Substitutions at the interface of a nanobody with an archaeal YcfA family protein

The surface that the nanobody covers on its target, an archaeal YcfA family protein, centres on a β-strand and the face of a neighbouring helix, where hydrophobic side chains lie among charged ones. All structures and binding outcomes described here are computed, and none has been measured.

Target sequence: MWTALSKIPLLSALKVIKTLSAFGYEPIRRTGSHIHLLHPETKRLVTVQNHPGIAIGTLISILIQADIERKDFLSHLK

Starting binder sequence: DVQLVESGGGLVQPGGSLRLSCAASGRTSDLVLMGWFRQAPGKEREFIGAILLILGRTYYAVSEKGRFTISRDNSKNTLYLQMNSLRPEDTAVYYCAAAPEYYWDDIGDSFVYWGQGTLVTVSS

This is the structural model for those sequences.
């Protein structure tokens, strides 16, 4: 069942990071307002800017970097 | 520059409890990891456990058996170690440590900032 990301409220950085952690990403480093997450098995690195409302385009870019399908991400949102 | 100051050490009877505190100051905004170590006389420094500061997840060394709990107070940059059911073999200098980055598969080797230590003595 497909649900477009543009139909949900903007997410905080912490909410995005918590959801990414369900896919195995760990927030291993912080540089200023940027939080760097590493997937220990794939070695993919994803960066999330610490912002209370992540723009939809930015979220799409994060999911592409993380190799996470939009539907799978949405199914793990609370 | 990060400064770590432990407190709360002292003399306690076997079976007793003690809570250690670690106050972090200085350039603490980039820290992602804080943890506790101990070193008994004549022994190697031993990792107790750590907290991942961004999500608040805790890790404990396999040898720890549920007697110690790590927690924190985000508003004060303070890390705690609650120690229960203390035994004479828990006698050691306890160290707070911190890092701006960690290795997922080797958390215990990630620490770069260290406190001076606080002595805990468990007398039989």
């Amino acid at each position: 069942m497909w649900t477009a990301l543009s139909k949900i409220p903007l997410l905080s950085a912490l909410k995005v990071i918590k959801t990414l952690s369900a896919f195995g990403y760990e927030p291993i480093r912080r540089t200023g307002s940027h939080i760097h997450l590493l997937h220990p098995e794939t070695k993919r690195l994803v960066t999330v800017q610490n912002h209370p409302g992540i723009a939809i385009g930015t979220l799409i870019s994060i999911l592409i970097q993380a190799d996470i399908e939009r539907k799978d991400f949405l199914s793990h949102l609370k | 520059d990060v400064q770590l100051v432990e407190s709360g050490g002292g003399l306690v009877q076997p079976g007793g409890s003690l809570r250690l505190s670690c106050a972090a100051s200085g350039r603490t905004s980039d820290l992602v990891l804080m943890g506790w170590f101990r070193q008994a006389p004549g022994k190697e420094r031993e990792f107790i456990g750590a907290i991942l500061l961004i999500l608040g997840r805790t890790y404990y060394a396999v040898s720890e058996k549920g007697r110690f709990t790590i927690s924190r107070d985000n508003s004060k940059n303070t890390l705690y170690l609650q120690m229960n059911s203390l035994r004479p073999e828990d006698t050691a200098v306890y160290y707070c440590a911190a890092a701006p980055e960690y290795y997922w598969d080797d958390i215990g080797d990630s620490f770069v900032y260290w406190g001076q230590g606080t002595l805990v003595t468990v007398s039989s």

Numbering is sequential along each chain and follows no antibody scheme. In the starting design, Val32 of CDR1 rests on target Ile28 and Arg29. In CDR2, Ile54 and Leu55 meet target Pro27, and Leu55 also reaches Ile17 and Lys18 on the target helix. In CDR3, Glu101 forms a salt bridge with target Arg29, Tyr102 lies against target Ile28, and Trp104 covers target Glu26 and Pro40. Each variant is made from, and compared with, the baseline, meaning the best design up to that point.

Under S29G/E101D, the interface is predicted to become weaker. In the baseline, binder Ser29 only grazes target Arg30, while Glu101 pairs with target Arg29. The shorter aspartate may reach that arginine less well, and glycine may loosen CDR1, but the variant has no reliable pose in which to check either idea. The starting design remains the baseline.

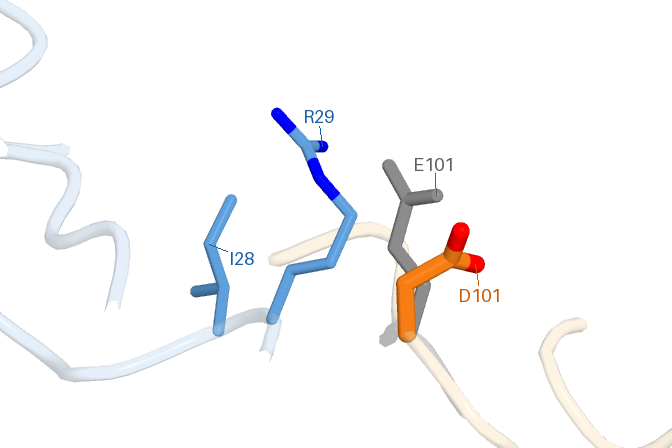
E101D is shown near target Ile28 and Arg29, with the old side chain gray, the new one orange and target residues blue. Each close-up shows one of several predicted models, with close polar atoms joined by dashes; a bond that most other predictions lack is treated as absent in the text.

Here I54L/L55D/E101L is examined, and predicted binding is diminished. The variant cannot be placed on the target with confidence. Asp55 puts a charge where leucine met target Ile17, Lys18 and Pro27, Leu101 cannot form the salt bridge with target Arg29, and Leu54 changes the shape presented to target Pro27. Any of these could contribute, and none is kept.

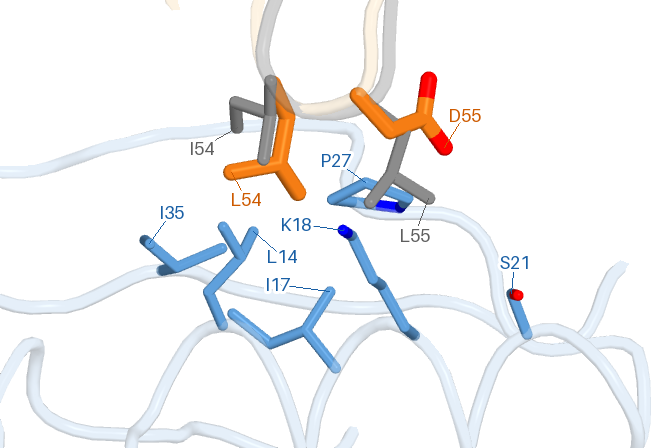
L55D and I54L are laid onto the baseline pose, beside target Leu14, Ile17, Lys18 and Pro27.

For the binder in complex with the target, Y102I is a predicted affinity-enhancing change. Like the tyrosine, Ile102 lies against target Ile28, but it also forms a backbone-to-backbone hydrogen bond with that residue. A β-branched side chain favors an extended main chain, which may help CDR3 pair with the target strand. Elsewhere, binder Ile54 gains contact with target Arg30, and Asp105 gains a salt bridge with target Lys43. This variant becomes the baseline.

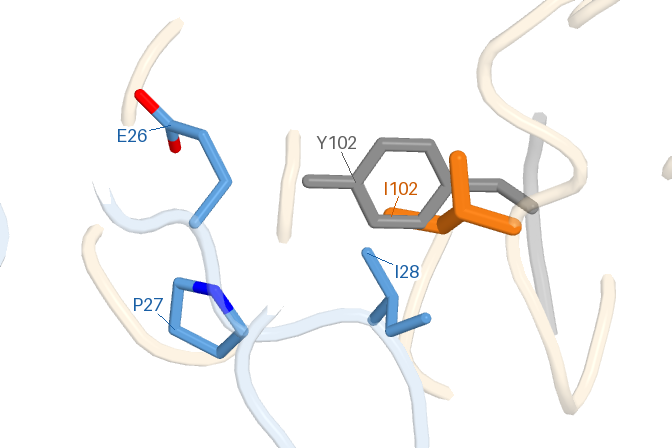
Y102I is shown with target Glu26, Pro27 and Ile28.

Carrying S29D/V32I/P100L, the binder forms a modelled interaction stronger than that of the baseline. Where Val32 now touches only target Arg29, the larger Ile32 spans target Pro27 through Arg30. Asp29 retains the hydrogen bond that the serine's backbone makes to target Arg30, and position 100 stays at the margin. Binder Asp30 gains a hydrogen bond to the backbone of target Gly32, Leu52 reaches target Pro27, and Ile54 trades target Arg30 for Leu14, while Leu55 and Glu101 lose their packing against target Pro27 and Arg29, respectively. Fuller coverage of the strand is a plausible cause, although no substitution is isolated. All three are carried forward.

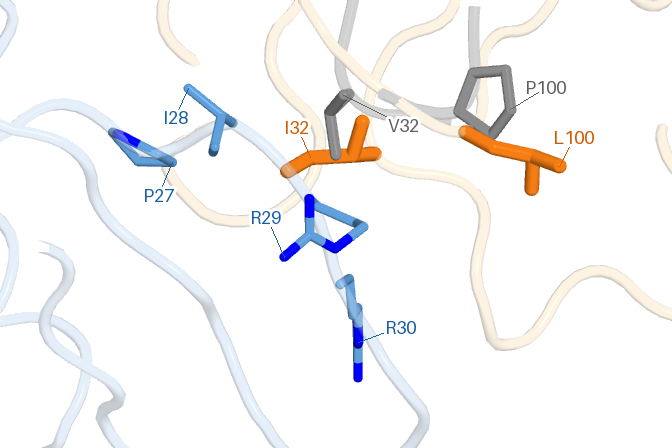
V32I and P100L are shown with target Pro27, Ile28, Arg29 and Arg30.

I54Y/L55V is evaluated for its effect on binding, and the prediction is strongly unfavorable. In the baseline, Ile54 sits among target Leu14, Pro27 and Ile35, and Leu55 meets target Ile17 and Lys18. Tyrosine may be too bulky for this patch between helix and strands, and valine too short to reach the helix, though no dependable pose emerges to show it. The baseline stands.

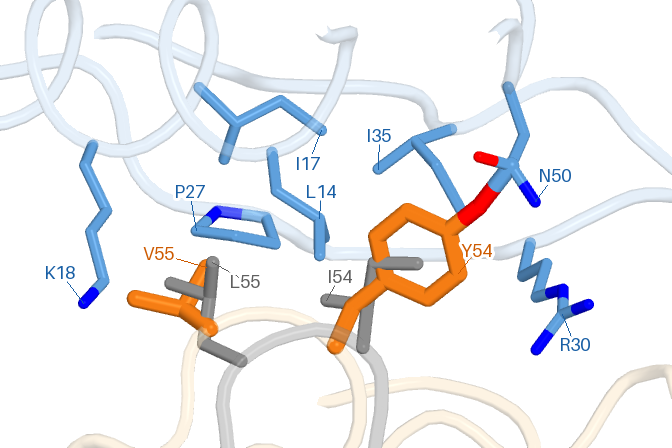
I54Y and L55V are shown among target residues including Leu14, Ile17, Lys18, Pro27 and Ile35.

In essence, I102R pushes predicted binding downward. Arg102 preserves both the backbone hydrogen bond and the packing with target Ile28. However, binder Trp104 loses its hydrogen bond to the backbone of target Pro27 while gaining contact with Pro40, and binder Ile54 leaves target Leu14. The backbone bond alone is evidently not the whole benefit, and a compact hydrophobic side chain seems to suit the site better than a long charged one. Ile102 is retained.

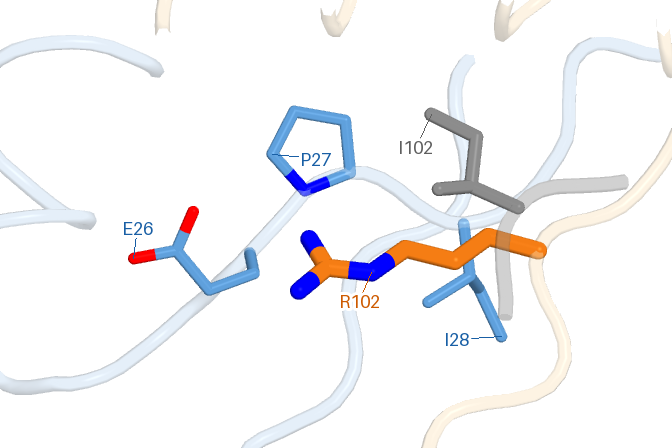
I102R is shown with target Glu26, Pro27 and Ile28.

Under L52N/W104L, the interface is expected to become stronger. Asn52 replaces a nonpolar contact on target Pro27 with a hydrogen bond to its backbone. Leu104 gives up the tryptophan's bond to that same backbone but touches target Ile28 and Pro40 as well as Glu26. The substitutions may therefore be complementary, one taking over the polar role while the other broadens the packing. Binder Tyr59 also gains a hydrogen bond to target Glu26, Leu55 returns to target Pro27, and Ile54 shifts from target Leu14 back to Arg30. Both substitutions enter the baseline.

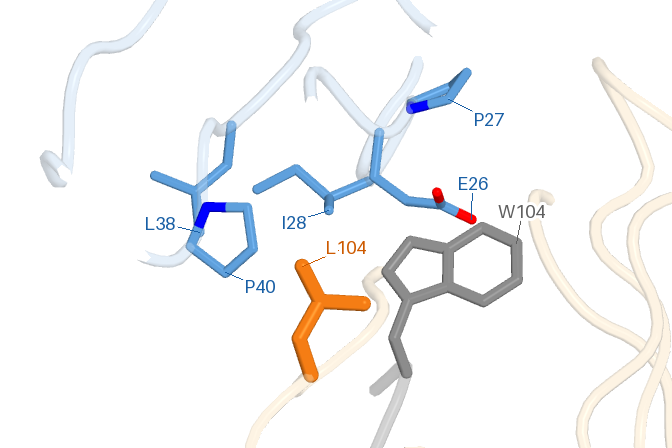
W104L is shown with target Glu26, Pro27, Ile28, Leu38 and Pro40.

Here I32L/N52E is examined, and modelled binding is greatly diminished. Leu32 still covers target Pro27 through Arg29 and also touches Arg30. Glu52 rests on target Pro27 without the backbone hydrogen bond, and binder Tyr59 and Ile102 lose their packing against target Glu26 and Ile28, respectively. A carboxylate cannot donate a hydrogen bond as an amide does and may be repelled by target Glu26, although a cost from Leu32 cannot be excluded. Neither substitution is kept.

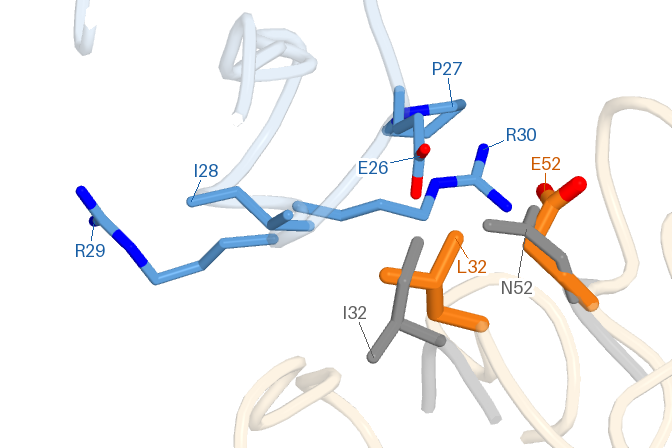
I32L and N52E are shown along target Glu26 through Arg30.

For the complex, I32D/Y59N is predicted to be a strongly affinity-reducing change. No trustworthy binding arrangement is found. Aspartate would bring a charge to the spot where Ile32 covers target Pro27, Ile28 and Arg29, and Asn59 is probably too short to reproduce the tyrosine's hydrogen bond and packing with target Glu26. The baseline is unchanged.

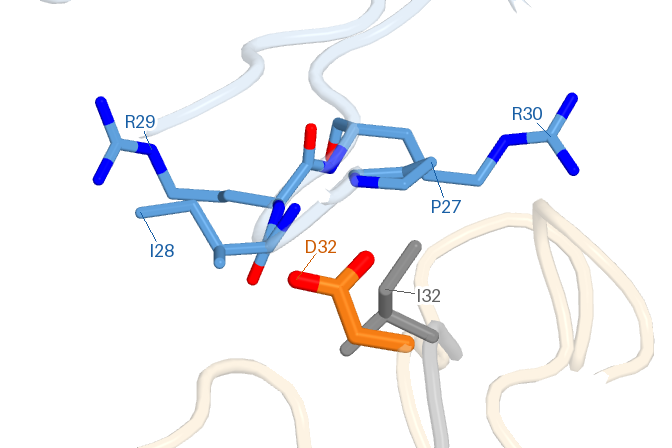
I32D is laid onto the baseline pose, beside target Pro27 through Arg30.

Carrying R57K/L104F, the binder forms a predicted interaction weaker than that of the baseline. Lys57 in CDR2 keeps the arginine's packing and salt bridge with target Glu26, and Phe104 touches target Glu26, Ile28 and Pro40 just as leucine does. The contacts do not explain the decline, and the variant is set aside.

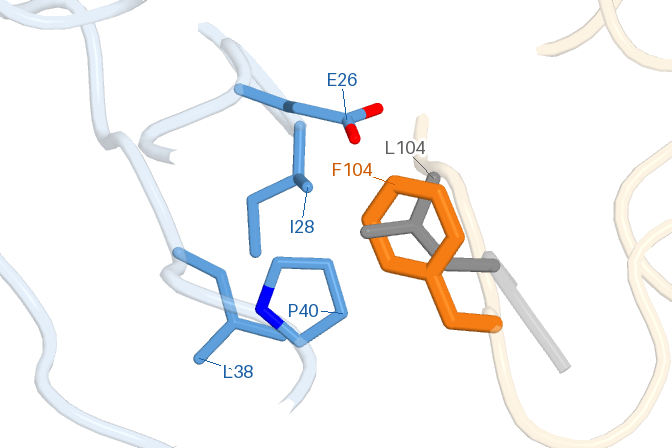
L104F is shown with target Glu26, Ile28, Leu38 and Pro40.

I54Q/E101Q is evaluated, and its computed effect on binding is highly unfavorable. Gln54 stays against target Ile17, Pro27 and Ile35 but loses Arg30, while Gln101 reduces the salt bridge with target Arg29 to a hydrogen bond. Placing an amide on a hydrophobic patch and removing a charge pair could each be costly. The baseline keeps Ile54 and Glu101.

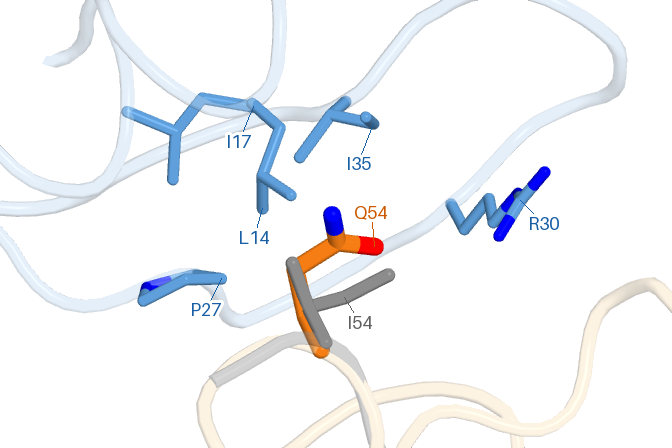
I54Q is shown with target Leu14, Ile17, Pro27, Arg30 and Ile35.

In short, Y103R/D109R pushes predicted binding upward. Neither CDR3 position has a persistent contact with the target before or after substitution, so the contacts offer no explanation. The binder becomes more positively charged, and an indirect effect on the loop is conceivable. Both arginines are carried forward.

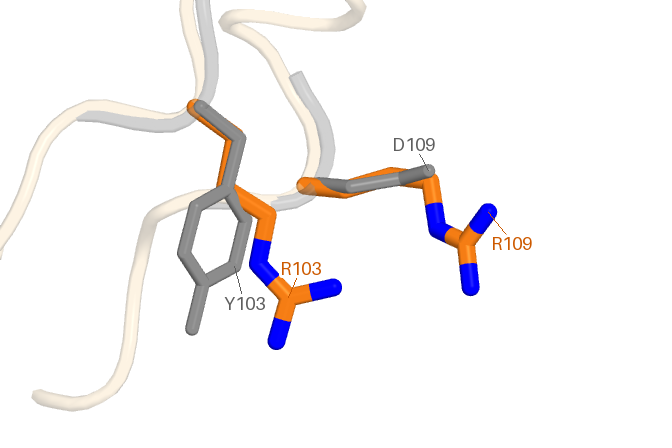
Y103R and D109R are shown, with no target residue close enough to be drawn.

Under D29T/I32K/L100E, the interface is predicted to become much weaker. Binder Asp29 and Leu100 only brush the target in the baseline, whereas Ile32 lies across target Pro27 through Arg30. Lysine there would put a positive charge beside target Arg29 and Arg30. This is a likely liability, but the substitutions are not separated and the variant's placement is uncertain. None is adopted.

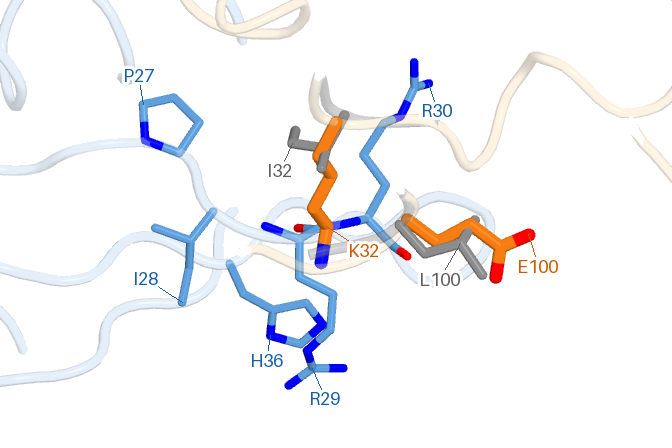
I32K and L100E are laid onto the baseline pose, near target Pro27 through Arg30 and His36.

Here R57S/L104Y is examined, and expected binding is diminished. Ser57 has no lasting contact with the target, and Tyr104 leaves target Glu26 and Ile28 to lie on Leu38 and Pro40 and form a hydrogen bond with Lys43. Binder Asn52 and Tyr59 also lose their hydrogen bonds to target Glu26. The new contacts apparently do not make up for the loss of this network, and the baseline is retained.

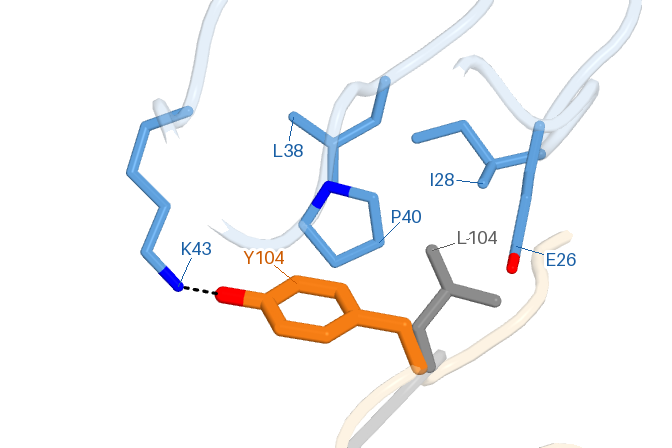
L104Y is shown with target Glu26, Ile28, Leu38, Pro40 and Lys43.

For the bound nanobody, I32F/N52E/I102R is modelled as a sharply affinity-reducing change. Phe32 keeps target Pro27 through Arg29 but loses Arg30, and Glu52 forfeits the asparagine's hydrogen bonds to target Glu26 and Pro27. Arg102 keeps its backbone bond with target Ile28 but exchanges packing there for a salt bridge with target Glu26, which in turn loses its bonds to binder Arg57 and Tyr59. The new charge pair thus seems to come at the expense of established ones. The variant is discarded.

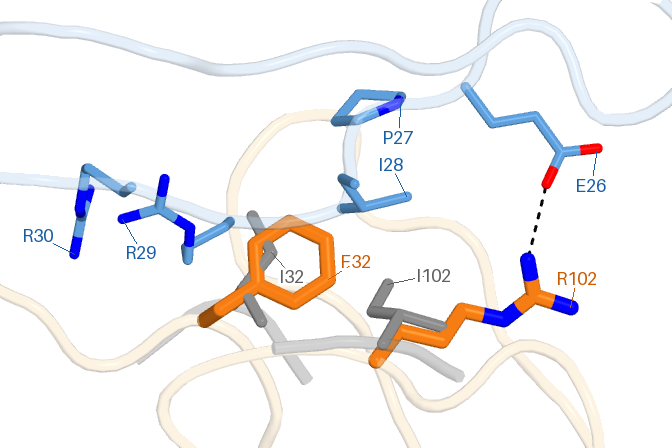
I32F and I102R are shown along target Glu26 through Arg30.

Carrying R57H/Y59F, the binder forms an interaction whose predicted strength roughly matches that of the baseline. His57 stays against target Glu26, with a hydrogen bond replacing the salt bridge. Phe59, lacking the hydroxyl, scarcely reaches that glutamate, and binder Ile54 loses contact with target Ile17 and Ile35. The result suggests that neither the Arg57 salt bridge nor the Tyr59 hydrogen bond is indispensable. The baseline stays as it is.

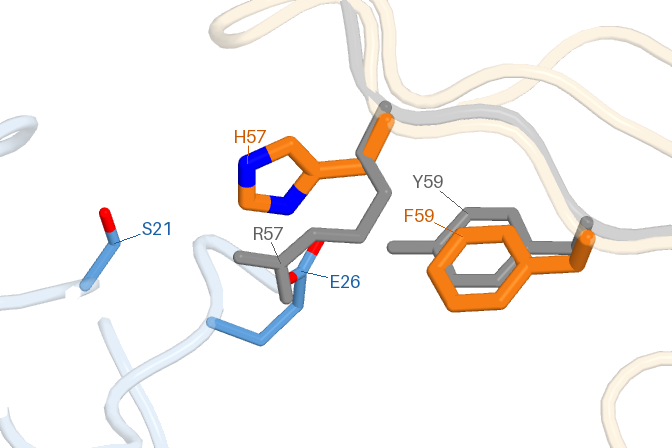
R57H and Y59F are shown with target Ser21 and Glu26.

The best design overall carries S29D/V32I/L52N/P100L/Y102I/Y103R/W104L/D109R. It is predicted to bind far better than the starting design, and its interface is modelled with confidence.

Final binder sequence: DVQLVESGGGLVQPGGSLRLSCAASGRTDDLILMGWFRQAPGKEREFIGAINLILGRTYYAVSEKGRFTISRDNSKNTLYLQMNSLRPEDTAVYYCAAALEIRLDDIGRSFVYWGQGTLVTVSS

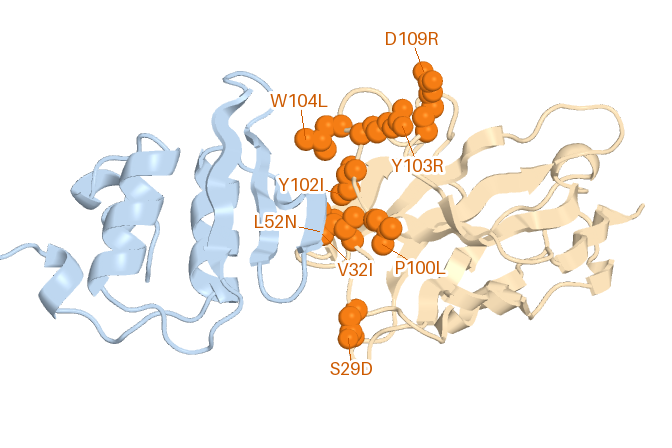
The whole final complex is shown with the target pale blue, the binder pale orange and the side chains that differ from the start as orange spheres.

The predictions favor a binder that covers the target strand from Glu26 to Arg30 with medium-sized aliphatic side chains and forms hydrogen bonds to its backbone. The clearest preference is at binder position 102, where isoleucine packs against and pairs with target Ile28 and outperforms both tyrosine and arginine in single substitutions.

The other preferences are inferred from combined substitutions. On the binder, they are Ile32 across the strand, Ile54 and Leu55 on the patch around target Ile17 and Pro27, and Leu104 against target Glu26, Ile28 and Pro40. Among polar residues, the predictions favor Asn52 as a donor to the backbone of target Pro27, Glu101 beside target Arg29, and a partner for target Glu26 at position 57, either arginine or histidine. Arg103 and Arg109 are favored as a pair without any steady contact.

The changes to avoid, as far as these variants show, are charged or aromatic residues at binder position 32, where even leucine is suspect, glutamate at 52, polar or bulky residues at 54, shorter or acidic ones at 55, loss of glutamate at 101, and aromatic rings at 104.